# Side-chain changes in a minibinder against calcineurin subunit B

The target was a putative calcineurin subunit B from Oxymonadida, or possibly one domain of it. Its site was a broad, mostly helical surface of leucine, isoleucine and phenylalanine side chains, interspersed with polar and charged groups.

Target sequence: MGNELKLPTQEMERLVTETKFSQDEIKRMYKRFRRLDQDRNGVLSMDEFKQIPELANNPLLERLISIFDTNHDDCVDFDEFISGLSIFGSDASIERKLKFLFDVYDVDGDGFISNGELFYVLKKMTGTNITDEAIQQLVDRTILDTDTSGTGKISLADFCLCLTSRSALFDNLIQQLNFHDQF

Starting binder, 64 residues with two helices: SRERRRRRREARRQIQEVYAYMLRFAEIIARGLGGNPELARLVYEIMKKYAPQILRVLFRFLTE

Backbone model:
Amino acid sequence: MGNELKLPTQEMERLVTETKFSQDEIKRMYKRFRRLDQDRNGVLSMDEFKQIPELANNPLLERLISIFDTNHDDCVDFDEFISGLSIFGSDASIERKLKFLFDVYDVDGDGFISNGELFYVLKKMTGTNITDEAIQQLVDRTILDTDTSGTGKISLADFCLCLTSRSALFDNLIQQLNFHDQF
Amino acid sequence: SRERRRRRREARRQIQEVYAYMLRFAEIIARGLGGNPELARLVYEIMKKYAPQILRVLFRFLTE
């Protein structure tokens, strides 16, 4: 018989209701979450996520943590983590999935991707492979092409519109996906 | 179990859709330079390198 830590019953019931994961699924996810939580303080920090080899040197990790960290304390508790994962566990709406992607770029969470935020994220991804001047040109042009309101920022609505517009390039990207070999 | 197989199948579908949108936005950004295909390709390849690493970890949390 394993000696597993258990969620309080009230918290389990709330999570089942909010996320649509089964109780057994939440128990397994909690077990894995607790295994990463080395100081047993109930939250995962950047350093604890970096113990996962695939994430240790990934430039997007900070953005991922920020998306889950809904109370903005620079750590992710189990409720935040499971709530964020729920978009992948069931038929989440296209809007919820696109919001997840939008939040990668919406650094301050104000519902818009600013010029500076897009630059920041692209710079983190590209490092020294691309000059600052080239990144700024990408940012300026992307906003010009995507911003329908002329505000100089990309709203969530504009973001969703540009990604859901039909395009031959999107069809080509799907054909190039080799995702199932990676899982 | 039947539940685990269904969860794995569903999680794969949802993650593949998000990944496709990640790559589509990377392509939209890349088109922002117009005639600079080398830079456009670099942005796209960087996303192909790093996004699957994150998505694979999330997939394991959902399915294992």

All structures and outcomes here were computed, not measured, and real binding may differ. Each variant was made from and compared with the reference, the best design so far.

## A11N, R13E, E17L, I29K

After these changes the modelled interface was plausibly as stable as before. Binder E13 lost a salt bridge to target D91, and L17 traded one to target K97 for packing on I94. Binder K29 kept target L122 and exchanged L138 for T142, while N11 made little contact. Neither salt bridge appeared essential. The starting design remained the reference.

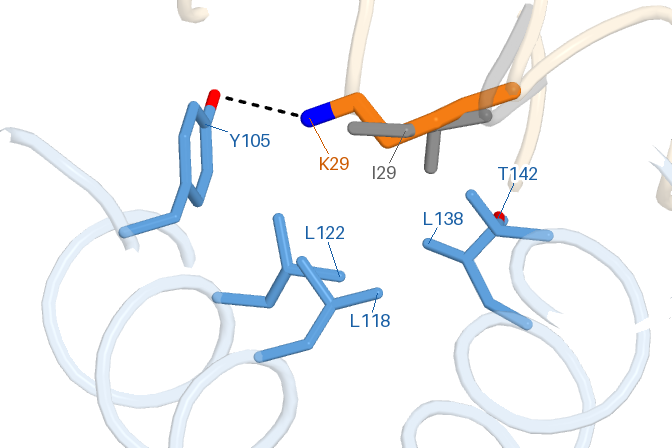
I29K beside target L122, L138 and T142, with the old side chain gray, the new one orange and target residues blue. In every panel, a dashed line is a polar contact in that particular model; the text follows the consensus of the predictions, so the two can differ.

## A20K, I29A, I46F, L55Q

This mutant's predicted binding was greatly diminished, and it was dropped. Binder A29 lost target L138, while K20 lay against target F170 and I174, a potentially costly place for a charge. Binder F46 gained target P59 and L60 but lost T126, and Q55 settled against target F179 and F183. No single change could be blamed.

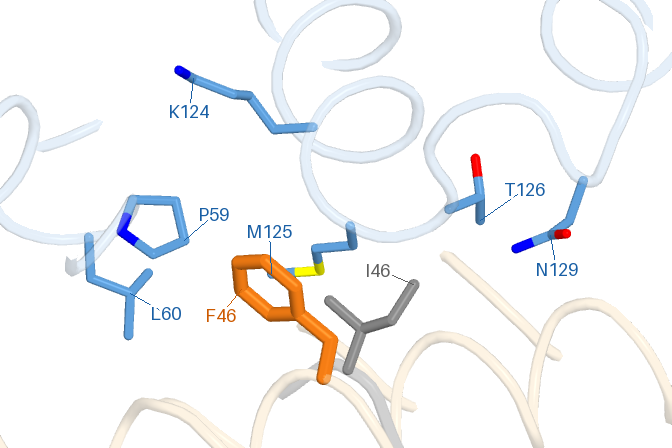
I46F with target P59, L60, M125 and T126.

## E10D

Introducing E10D gave no real shift in predicted binding, and the reference stood. The shorter side chain no longer sat near the like-charged target D91 and only grazed F88 and G89. That repulsion apparently mattered little.

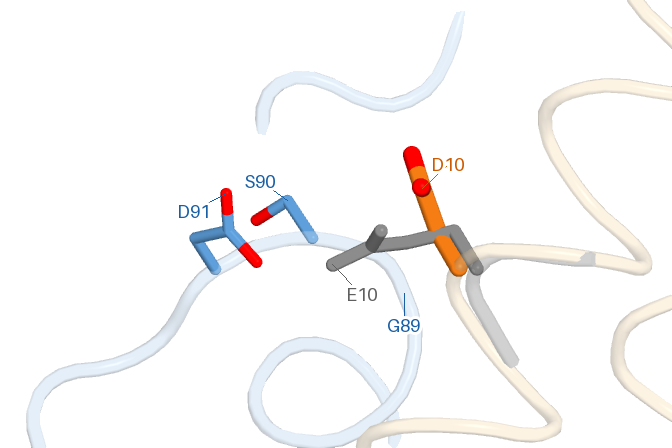
E10D near target G89, S90 and D91.

## F25W

Variant F25W was predicted to enhance affinity and became the reference. Binder F25 had rested against target Y105, F159, C162 and L163. Tryptophan kept these and reached T142, probably filling this largely hydrophobic pocket more completely. On the second helix, binder V43, I46 and M47 gained target I130, N129 and L122, respectively, although binder R13 lost its salt bridge.

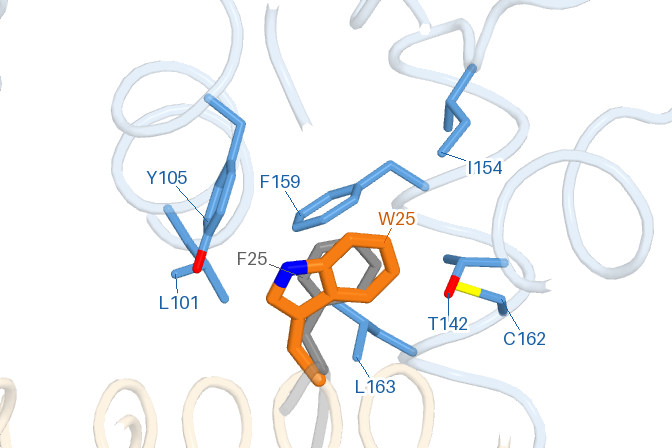
F25W among target Y105, T142, F159, C162 and L163.

## E17I

The computed interface after E17I was about as stable as before, so the change was not kept. The salt bridge to target K97 gave way to glancing contact with I94 and K97, again suggesting a dispensable charge pair.

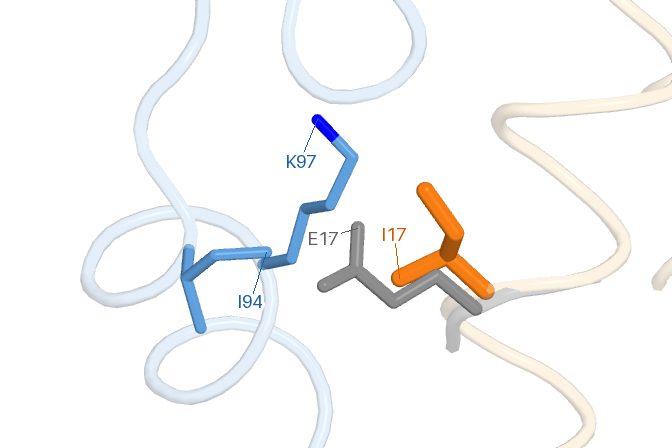
E17I beside target I94 and K97.

## G32A

In mutant G32A, predicted binding was diminished. Binder G32 had skimmed target Q137, L138 and R141, whereas alanine pressed on R141 and T142. The second-helix contacts gained with W25 disappeared, so even a methyl group may have disturbed how the binder sat. Glycine was retained.

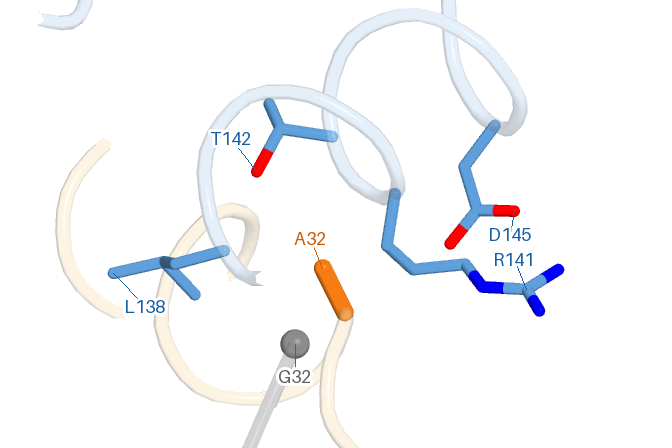
G32A near target L138, R141 and T142.

## Y19K, A20G, M47R, R60H

These changes brought a large decline in predicted binding and were discarded. Binder K19 lost target L177 and F183, R47 lost target L122 and M125, and G20 hardly reached target I174. Binder H60 replaced a salt bridge to target E54 with a hydrogen bond and packing on R32. Lost hydrophobic contact was a likely cause, though no change was isolated.

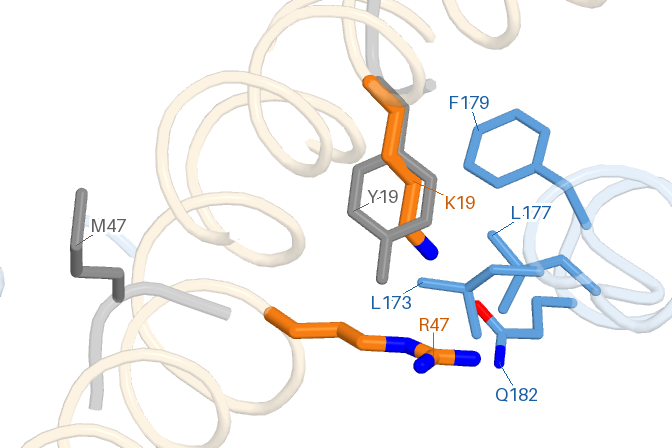
M47R and Y19K, with the old binder laid onto the new pose and target L173, L177, F179 and Q182 drawn.

## M47S

Variant M47S was computed to lower affinity and was set aside. Methionine had contacted target L122 and M125, but serine only brushed M125. Nearby binder V43 and I46 also lost contacts. Serine was probably too short for this patch.

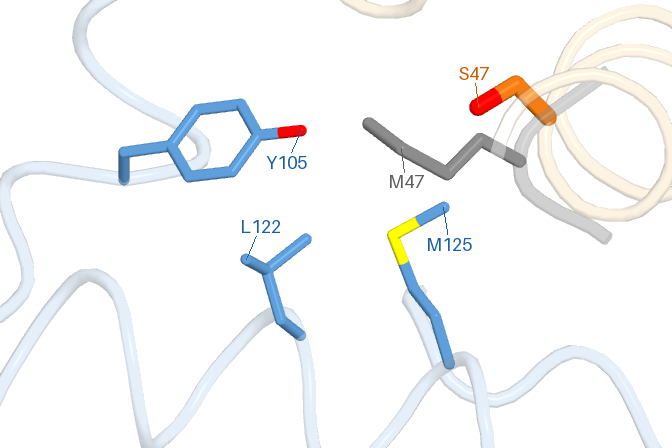
M47S with target Y105, L122 and M125.

## Q14H, I15A, Q16R, E27P

The modelled interface was plausibly far less stable, and the reference stood. Binder H14 kept a hydrogen bond to target K97 and added one to the G89 backbone, and R16 bonded to target H180, but A15 lost target F179. Binder P27 scarcely met the target. Proline lacks a backbone amide hydrogen and may have destabilized the first helix, which the contacts could not establish.

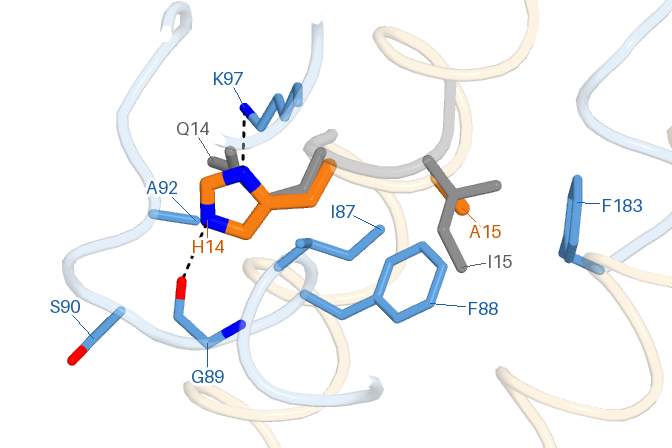
Q14H and I15A near target F88, G89, K97 and F183.

## A20F

Mutant A20F preserved predicted binding and was not adopted. Alanine had contacted target I174, and phenylalanine added F170 and L173. There seemed to be room for a ring, but the contacts did not explain why it brought no benefit.

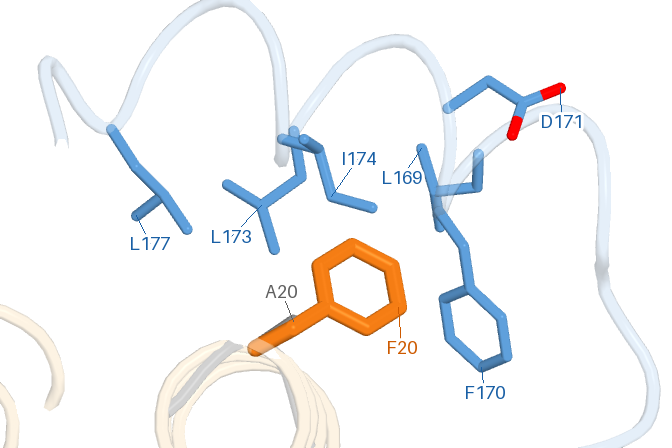
A20F against target F170, L173 and I174.

## A11I, E17I, M47Q, A51Y

Introducing these changes improved predicted binding, and all were carried into the new reference. Binder A51 had made no lasting contact, whereas Y51 lay against target L60 and L101 and hydrogen-bonded to Y105. Binder Q47 kept target M125, which serine had nearly lost, but gave up L122. Binder I17 leaned on target K97 in place of the salt bridge, and I11 stayed peripheral.

Tyrosine offered an attractive explanation, with a ring for the leucines and a hydroxyl for a polar partner, but A51Y was never tested alone.

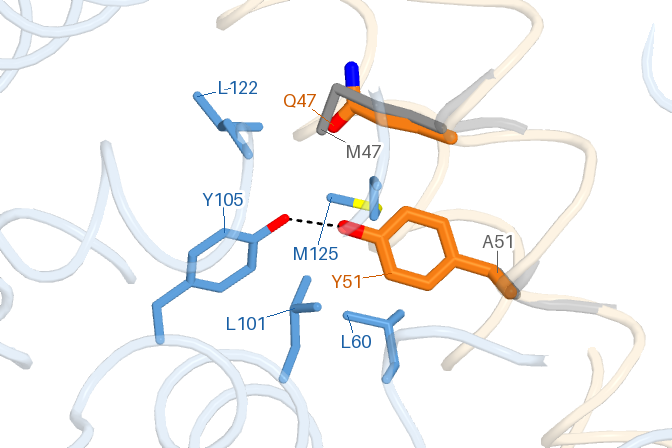
M47Q and A51Y among target L60, L101, Y105, L122 and M125.

## Q16R, E27R, L39Q, P52R

This variant was predicted to preserve affinity and was not kept. Binder R16 lost packing on target F179, while R52 gained a hydrogen bond to the target Q182 backbone. Binder Q39 still met target I130, and R27 only grazed target L173. The gains and losses may have been small or offsetting.

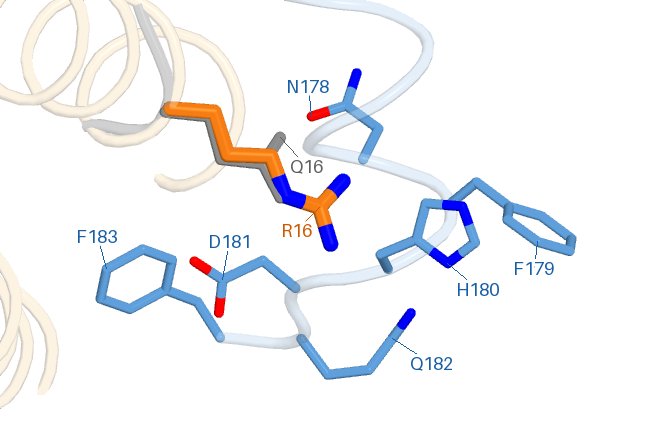
Q16R near target F179, D181, Q182 and F183.

## L39D, Y50N, Y51M, R56S

The computed interface was plausibly less stable, leaving the reference in place. Binder M51 lost the hydrogen bond to target Y105 and most contact with L60 and L101. Binder N50 kept its backbone bond to target N58 but traded packing on N58 and M125 for L60. Binder D39 put a charge against target I130, and S56 still met target F183. The result fitted a role for the tyrosines without isolating either.

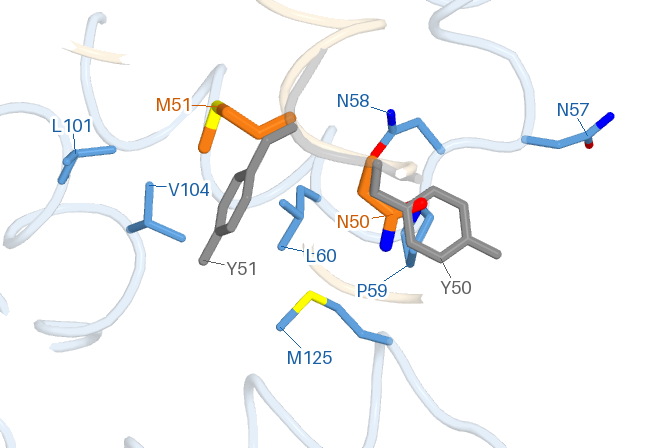
Y50N and Y51M with target N58, P59, L60, L101 and M125.

## Q14N, Y19F, Y21L, E27R

This mutant's expected binding was preserved, and the reference was unchanged. Binder N14 kept the bond to target K97 and added bonds to the F88 and S90 backbones. Binder F19 retained target F179 and F183, suggesting that the hydroxyl was unnecessary. Binder L21 held target I94 and L98 but lost L163 and T164, while R27 made no stable contact.

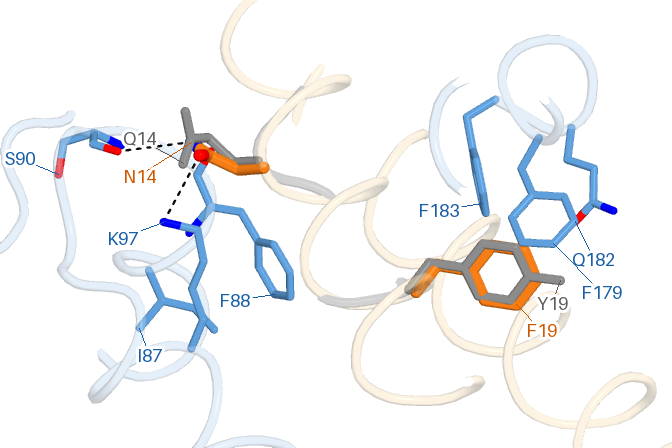
Q14N and Y19F with target F88, S90, K97, F179 and F183.

## Q16H, I28L, L42F, V43I

These changes produced no appreciable shift in modelled binding and were not retained. At binder position 16, contact moved from target F179 to F183, and L28 loosened from target C162. Binder F42 added target T126 and N129, while I43 kept target I130 and L138. These hydrophobic swaps seemed tolerated as a group.

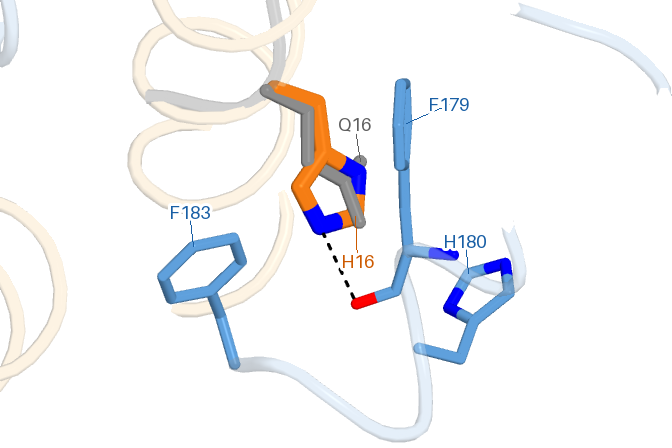
Q16H beside target F179, H180 and F183.

## Q14N

Variant Q14N was computed to preserve affinity, so glutamine stayed. Asparagine hydrogen-bonded to the backbones of target F88 and S90 but lost the bond to K97, plausibly an even exchange.

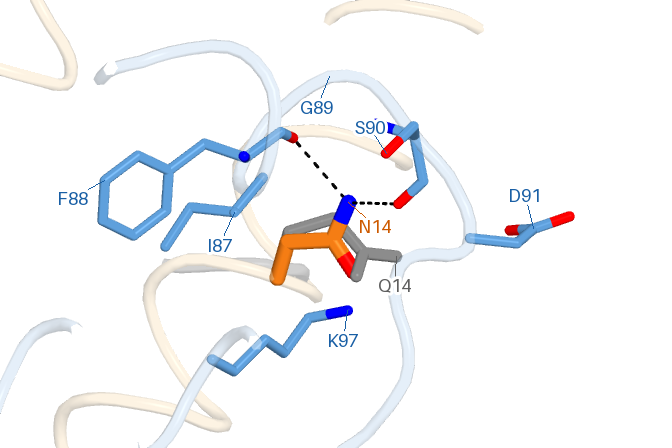
Q14N with target F88, S90 and K97.

## A11I, E17I, F25W, M47Q and A51Y together

The best design carried these five changes and was predicted to bind far better than the start, with a confidently modelled interface.

Final sequence: SRERRRRRREIRRQIQIVYAYMLRWAEIIARGLGGNPELARLVYEIQKKYYPQILRVLFRFLTE

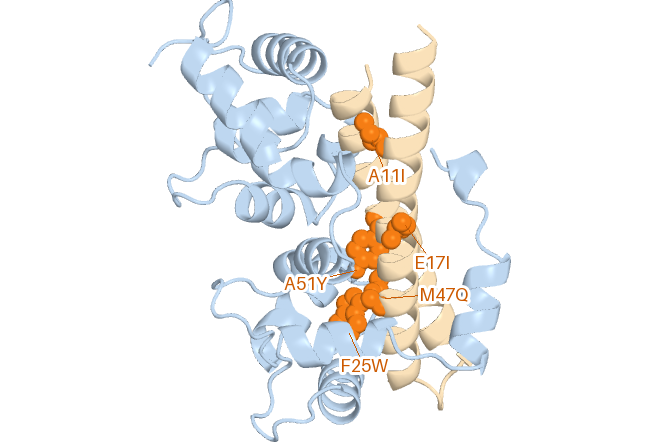
The final complex, with the target pale blue, the binder pale orange and the side chains changed from the start as orange spheres.

On the first helix, the predictions favored tryptophan at binder position 25, the only improvement isolated, against target L101, Y105, T142, F159 and L163. Binder I15 and V18 covered target F88, and M22 met target F100 and L101. An aromatic ring at 19 suited target F179 and F183, tyrosine or leucine at 21 suited target I94 and L98, and either amide served at 14.

On the second helix, they favored a long, uncharged side chain at 47 reaching target M125 and, on evidence from grouped changes, tyrosines at 50 and 51. Hydrophobic binder I54, V57, L58, F61 and L62 covered a surface including target L55, L60, F81, L85 and F88, though they were never varied.

The predictions disfavored replacing binder G32 with alanine or shortening 47 to serine. Less certainly, they argued against proline within the first helix, positive charges at 19, 20 or 47, and alanine at 15 or 29. The salt bridges from binder positions 13 and 17 appeared optional, and well-fitted hydrophobic packing seemed to matter more.